# Shaping a nanobody against HmoA

The target was the bacterial heme-degrading monooxygenase HmoA: MLTRDTILETAIFDILPGRGGDFEAAIAQALPLLAATEGYLTHRVRRCVEDPNRYLLLVEWRSVADHMEGFRNSPRFPQWRSLIGPFFAVPPQVQHHSFVA

The starting nanobody, numbered sequentially along its chain: QVQLVESGGGSVQAGGSLRLSCAASGSTYSIYIMGWFRQAPGKEREGVAALDIDWDFTYYANSVKGRFTVSLDNAKNTVYLQMNSLKPEDTALYYCAASPSTYRNRLRVSNYDYWGQGTQVTVSA

In silico complex, binder last:
């Protein structure tokens, strides 16, 4: 069961023009790496309506440390980076959010 | 807690080259960006170059574009600043810095939480 003590990660991806379809295939292949991390709870990926080159990844984590130490510092992160990194026009914007409502 | 140690500073004639190194230790997994800053006597500290640890993006001040190159070791704990075609105006104390944030101007001093002690670069005419 999910609780209100969980952390929401947001990641904004700005993708090279014309590469969105390839990025969508790549992130689908990469998401199992993220999901294998202890403390991962769920995710959603959405494409921005106003800017079709922008994507939003939402990930719910048990804690910030599960993302930063558990995933980002794991052997899975280099694989994640190699799969999706080639499509980025700029570095992803990443933040963590606590529950409010 | 992240510790940063710069090395590679020294004296060189104008037109010469130097390579600065910055070794990072401690909780380095928490760092998104590393950068190089400099401070000449009587001036404010200014951004020189920066890079994102996770991705292949680099940033440069206009005054050093084409002359300086920032890079990351494969081990990802050491950042380099290759400084070519050095000018007397590049004389300064050079600092390595690190930031846990992805949403800030990469060359702004206030966006960096961790700092080294600095290494002196002196360029003679």
């Amino acid at each position: 069961m999910l609780t209100r003590d969980t952390i929401l990660e947001t990641a904004i991806f700005d993708i090279l023009p014309g590469r969105g379809g390839d990025f969508e295939a790549a992130i689908a292949q990469a998401l199992p790496l993220l999901a294998a991390t202890e403390g991962y709870l769920t995710h959603r990926v959405r494409r921005c309506v106003e800017d079709p080159n922008r994507y939003l990844l939402l990930v719910e984590w048990r804690s910030v440390a599960d993302h930063m130490e558990g995933f980002r510092n794991s052997p899975r992160f280099p694989q994640w980076r190699s799969l999706i990194g080639p499509f980025f026009a700029v570095p992803p914007q990443v933040q963590h959010h606590s529950f409010v409502a | 807690q992240v510790q940063l140690v710069e090395s590679g500073g020294g004296s060189v004639q104008a037109g010469g080259s130097l390579r600065l190194s910055c070794a990072a230790s401690g909780s380095t997994y928490s760092i998104y960006i590393m950068g190089w800053f400099r401070q000449a006597p009587g001036k404010e500290r200014e951004g020189v170059a920066a890079l994102d640890i996770d991705w292949d993006f680099t940033y440069y001040a206009n005054s050093v574009k084409g002359r300086f190159t920032v890079s990351l070791d494969n081990a990802k704990n050491t950042v380099y600043l290759q400084m070519n075609s050095l000018k007397p105006e590049d004389t300064a104390l050079y600092y390595c810095a690190a930031s846990p944030s992805t949403y800030r101007n990469r060359l702004r001093v206030s966006n960096y939480d961790y700092w080294g002690q600095g290494t002196q670069v002196t360029v003679s005419a």

Every structure and binding outcome here came from computational prediction, and none was measured.

## CDR1 and CDR2 against the target's helices and loop

Round one scored S30Y against the target and predicted a gain in affinity. In the binder's CDR1, serine had only grazed the target's M68 and R72. Tyrosine lay against the helical residues M68 and E69 and took over the hydrogen bond to E69 from the binder's Y29. Its ring and hydroxyl apparently suited this mix of greasy and acidic surface. S30Y became the incumbent.

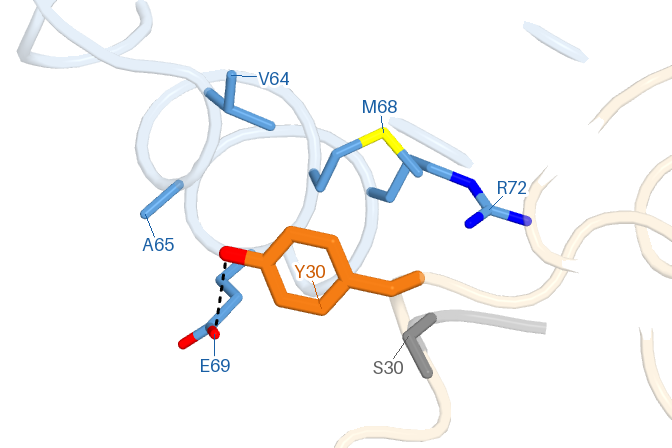
S30Y beside the target's M68, E69 and R72, with the old side chain in gray, the new one in orange and target residues in blue. Here and below, any dashes link polar atoms that lie close in one sampled model; the description keeps to bonds found in a majority of the models.

In round two we evaluated D52G/W55D/R106Q, and the computed call was strongly unfavorable. No reliable pose emerged. The binder's W55, in CDR2, had spread across the target's R81, G85, F88, P91 and P92, while its D52 and R106 had met only P91. Trading that broad ring for a small acid was the obvious suspect, though three swaps shared the blame.

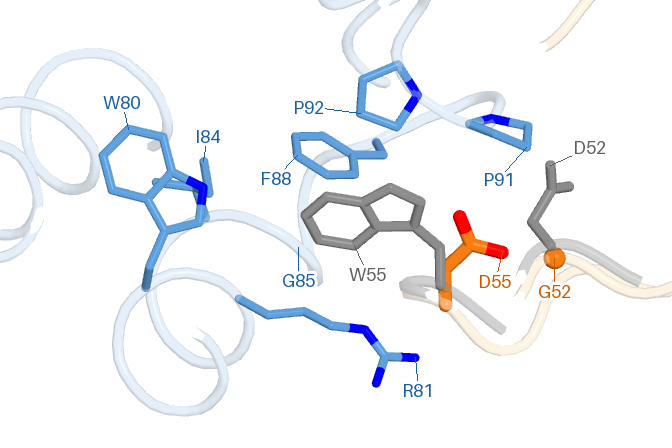
W55D and D52G near the target's R81, F88, P91 and P92.

Round three introduced Y29L/D52S, and what we got was no real shift in predicted binding. Leucine kept tyrosine's backbone hydrogen bond to the target's R72 and its contact with N73. Serine rested on the target's P91 much as aspartate had. Neither the ring nor the charge seemed essential, and the incumbent stayed.

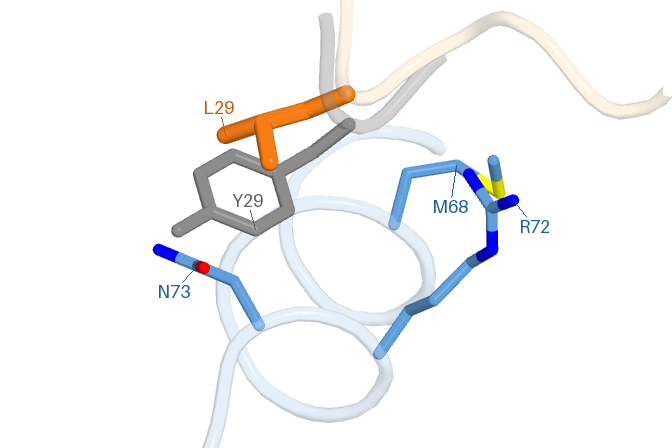
Y29L beside the target's M68, R72 and N73.

Round four's Y30N/F57Y probably impaired binding, according to the model. Asparagine lost the grip on the target's E69 and only brushed M68. In CDR2, phenylalanine had lined the target's loop from F88 to P91, whereas tyrosine hydrogen-bonded to the F88 backbone and kept close packing only with V90 and P91. Either swap could have cost us.

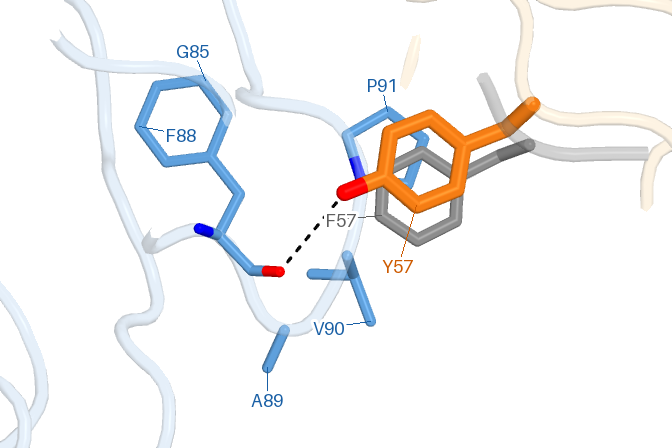
F57Y along the target's F88, A89, V90 and P91.

In round five, introducing Y29S/P100L increased the binder's predicted affinity. Serine gave up tyrosine's contact with the target's N73, kept the backbone bond to R72, and added a hydrogen bond to the M68 backbone. Position 100, in CDR3, had no lasting target contact before or after. The serine offered the visible explanation, but this round could not separate the two, and both entered the incumbent.

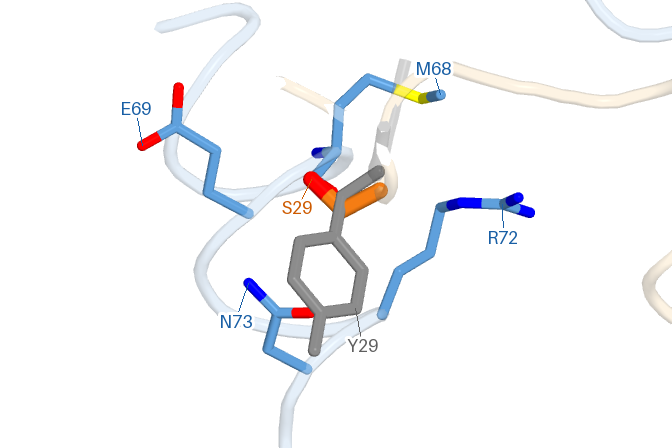
Y29S beside the target's M68, E69, R72 and N73.

## The strand at V94 and the neighboring helix

Round six scored T102M and predicted a large loss in affinity. Threonine, in the binder's CDR3, had hydrogen-bonded to the backbone of the target's strand residue V94. Methionine has no hydroxyl to offer, and it leaned on the target's P92 instead. Greasy contact was apparently a poor substitute for that polar anchor.

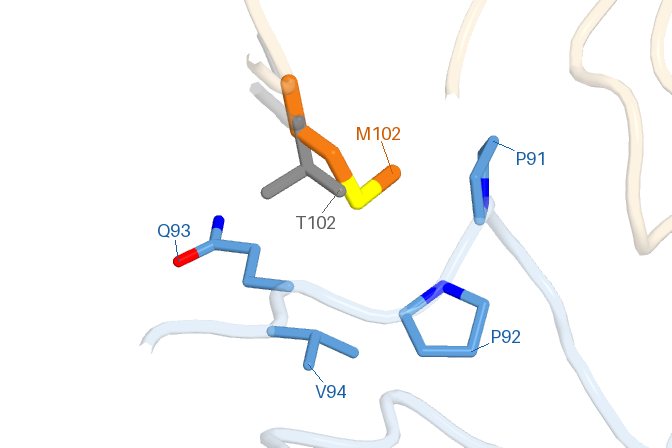
T102M beside the target's P91, P92, Q93 and V94.

We evaluated Y32F/R106Y in round seven, and the computed call was neutral. In CDR1, phenylalanine sat against the target's M68, R72 and V94 just as tyrosine had, suggesting that the hydroxyl was dispensable. At the binder's position 106, tyrosine replaced arginine against the target's P91. We kept the incumbent.

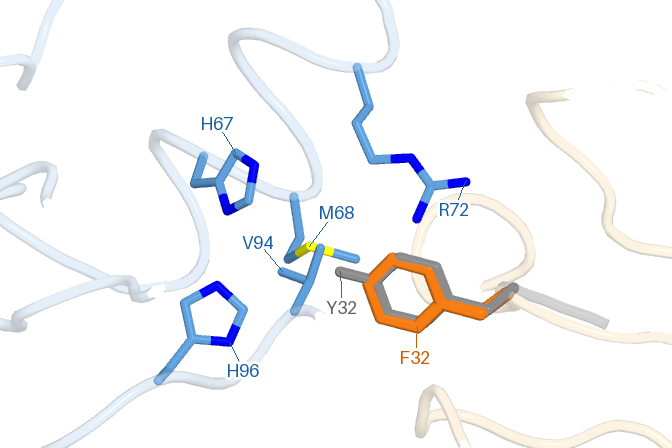
Y32F among the target's M68, R72 and V94.

Round eight introduced Y32F/I53T/R106Y, and what we got was an improvement in predicted binding. The binder's F32 held the same contacts, and its Y106 only skimmed the target's P91. In CDR2, isoleucine had grazed the target's R81, and threonine grazed both R72 and R81.

Now compare that with round seven. The only difference was I53T, so it earned the credit in this background. A smaller, polar side chain may have been more comfortable near arginines, but such faint contacts did not really explain the gain. All three swaps went forward.

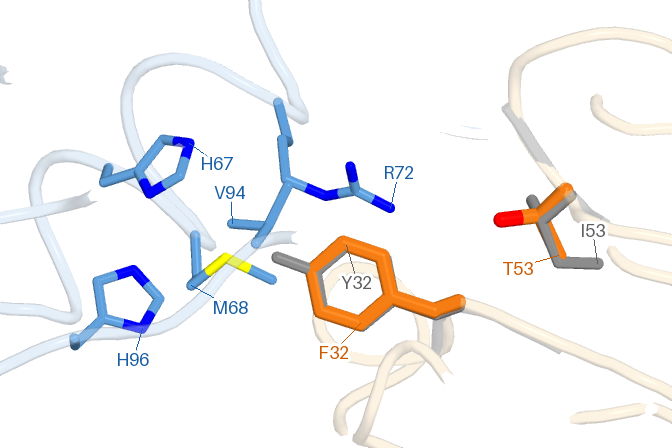
Y32F and I53T, with the target's M68, R72 and V94.

Round nine's S29Y probably impaired binding, by the model's account. The restored tyrosine lay against the target's N73 and even hydrogen-bonded to it, yet serine's bond to the M68 backbone was gone. This swap came alone, so it supported the idea that serine had contributed in round five.

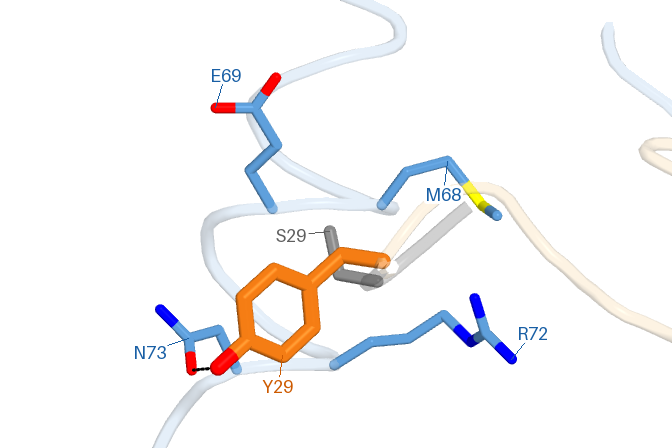
S29Y beside the target's M68, E69, R72 and N73.

## Across the three binding loops

In round ten, introducing F32I/F57Y/R104G sharply decreased predicted affinity. The model could not place the binder with confidence. We had removed a ring from the target's M68, R72 and V94, altered the ring along its F88 loop, and deleted the binder's R104 side chain. That arginine had formed a salt bridge with the target's D14, despite lying near the positive R54. We could not tell which change mattered most.

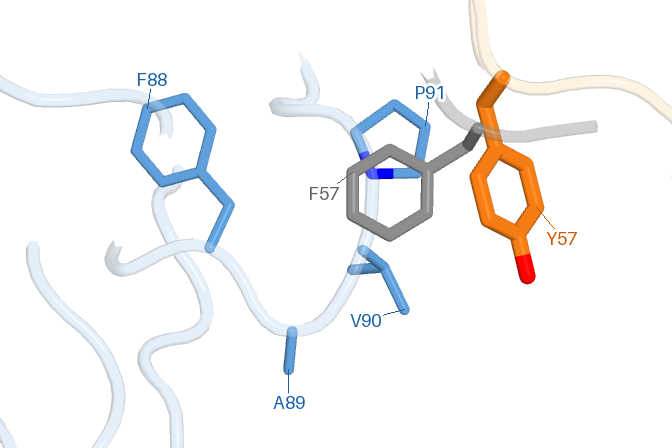
F57Y with the target's F88, A89, V90 and P91.

Round eleven scored Y30M/D54E/W55G and predicted a large loss in affinity. Again there was no trustworthy pose. The binder's Y30 had held the target's M68 and E69, and its D54 had paired with R72 while resting against F77. Glutamate kept that charge but lengthened the reach, and glycine erased tryptophan's broad contact altogether. Both variants lacking the binder's W55 had now lost their pose, although neither isolated it.

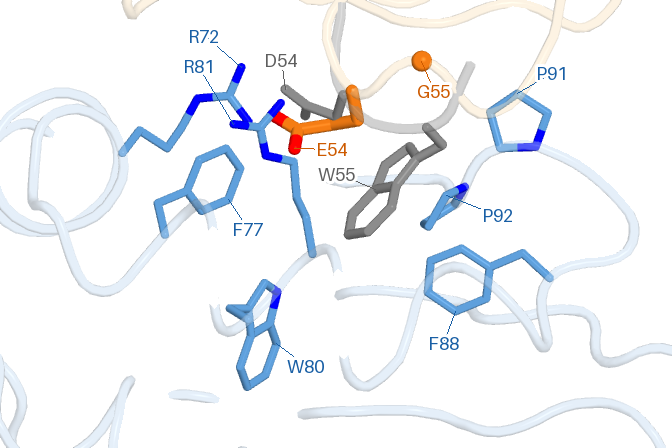
W55G and D54E, laid onto the earlier design's pose, near the target's R72, F77, R81, F88 and P91.

We evaluated I33T/N105D in round twelve, and the computed call was neutral. Neither the CDR1 position nor the CDR3 position touched the target consistently, before or after. That probably explained why the added polarity and charge were tolerated. The incumbent stood.

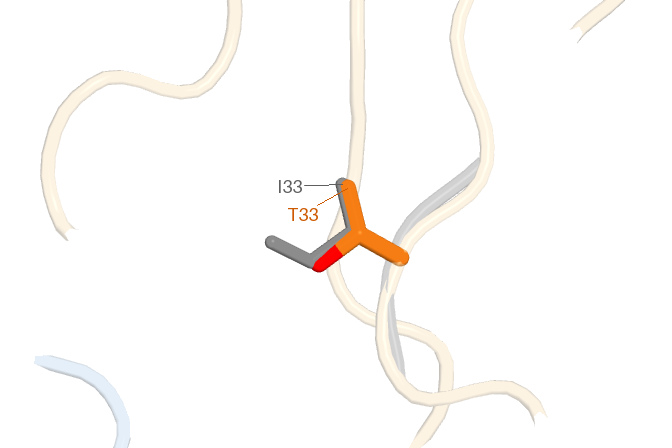
I33T, with no target residue close enough to be drawn.

## The M68 helix and the V94 strand

Round thirteen introduced S29Q, and what we got was a decline in predicted binding. Glutamine reached the target's E69 and kept the backbone bond to R72, but lost the bond to M68. The binder's W55 also slipped off the target's P91. So polarity alone seemed insufficient: tyrosine, leucine and glutamine had all missed the backbone bond that the short serine made.

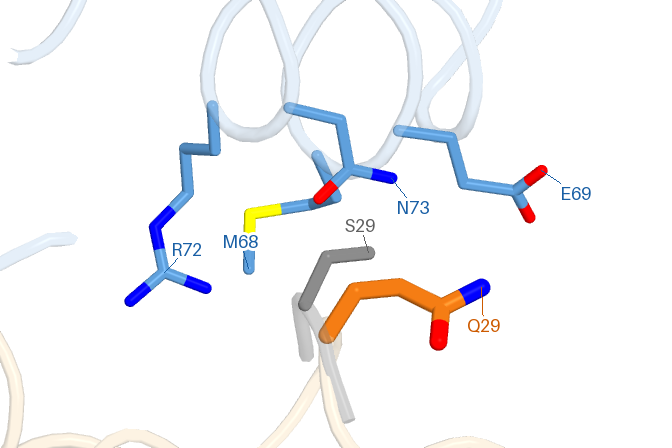
S29Q beside the target's M68, E69, R72 and N73.

Round fourteen's F32A probably impaired binding, and the predicted drop was large. Phenylalanine had bridged the target's helical M68 and R72 and its strand residue V94. Alanine held none of them. With just one swap, we had good reason to infer that this space needed filling.

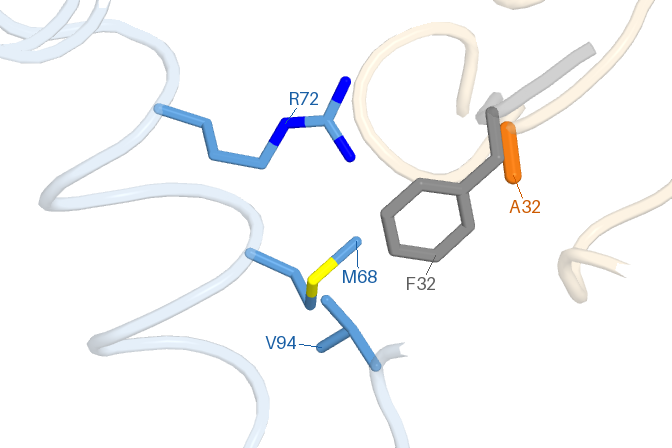
F32A facing the target's M68, R72 and V94.

In round fifteen, introducing T102Y greatly decreased predicted affinity. Tyrosine lay against the target's Q93 without making the V94 backbone bond, and the binder's F32 lost contact with the target's R72. Tyrosine does carry a hydroxyl, but presumably too far out. As with methionine, a larger side chain had forfeited the anchor.

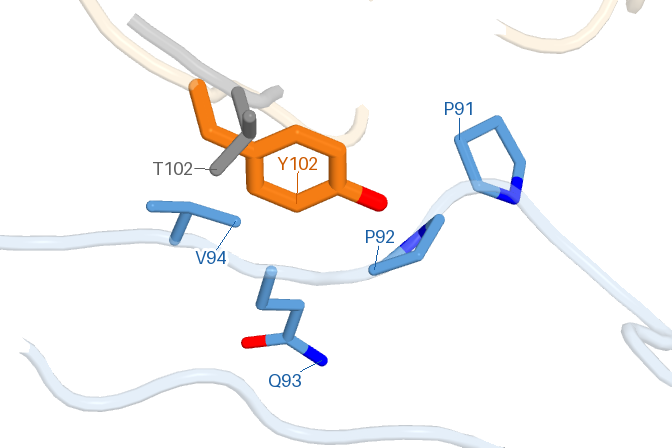
T102Y beside the target's P91, P92, Q93 and V94.

Round sixteen scored I31F/F32R/D54L and predicted a large loss in affinity. The binder's position 31 kept its hydrogen bond to the target's R72, as you might expect of a backbone interaction. Arginine at 32 only brushed the target's V94. Leucine at 54 touched the target's R72 and F77 and made a backbone bond to R81, but could not form a salt bridge. Adding a positive charge and removing a negative one near R72 plausibly both hurt.

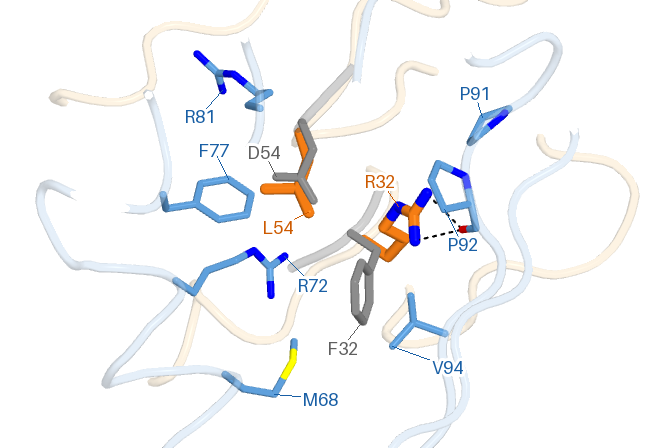
F32R and D54L near the target's M68, R72, F77, R81 and V94.

We evaluated Y30S/F32L/Y103Q in round seventeen, and the computed call was strongly unfavorable. Serine gave up the target's M68 and E69, while leucine kept M68 and R72 but fell short of V94. The binder's position 103 had no lasting contact either way. Its S29 also lost the bond to the target's M68, suggesting that CDR1 had loosened as a whole, though no single swap could be blamed.

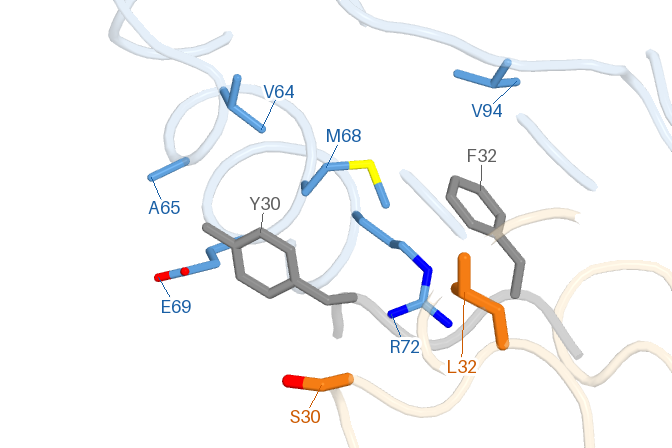
F32L and Y30S near the target's M68, E69, R72 and V94.

## The whole interface

The best design was the incumbent from round eight, carrying Y29S/S30Y/Y32F/I53T/P100L/R106Y. Its predicted binding was far better than the starting nanobody's, and its interface was modelled with confidence.

Its sequence: QVQLVESGGGSVQAGGSLRLSCAASGSTSYIFIMGWFRQAPGKEREGVAALDTDWDFTYYANSVKGRFTVSLDNAKNTVYLQMNSLKPEDTALYYCAASLSTYRNYLRVSNYDYWGQGTQVTVSA

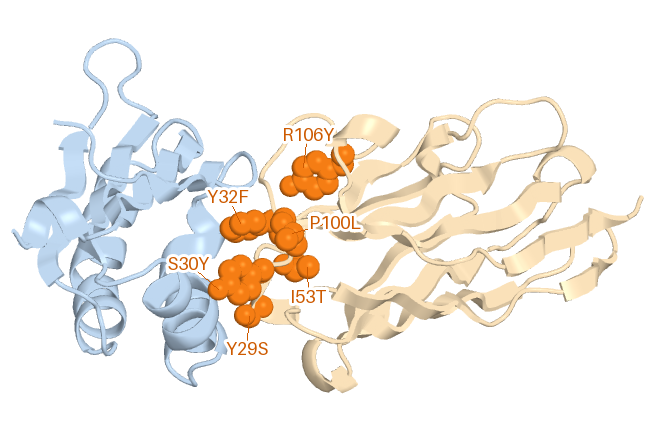
The final complex, with the target in pale blue, the binder in pale orange and side chains that differ from the start as orange spheres.

So what did this target want? In CDR1, the predictions favored a short serine at 29 to reach the target's M68 backbone, tyrosine at 30 against M68 and E69, and an aromatic ring at 32 spanning M68, R72 and V94. In CDR3, they favored a compact threonine at 102 bonding to the target's V94 backbone. Threonine at 53 also helped, for unclear reasons.

The predictions also favored keeping the binder's D54 paired with the target's R72, its W55 and F57 over the surface around F88 and P91, and its R104 near D14. That evidence was softer, because those residues changed only alongside others.

The things to avoid, by these predictions, were long side chains at the binder's 29 and 102, small or nonaromatic ones at 30 and 32, and stripping the ring from 55.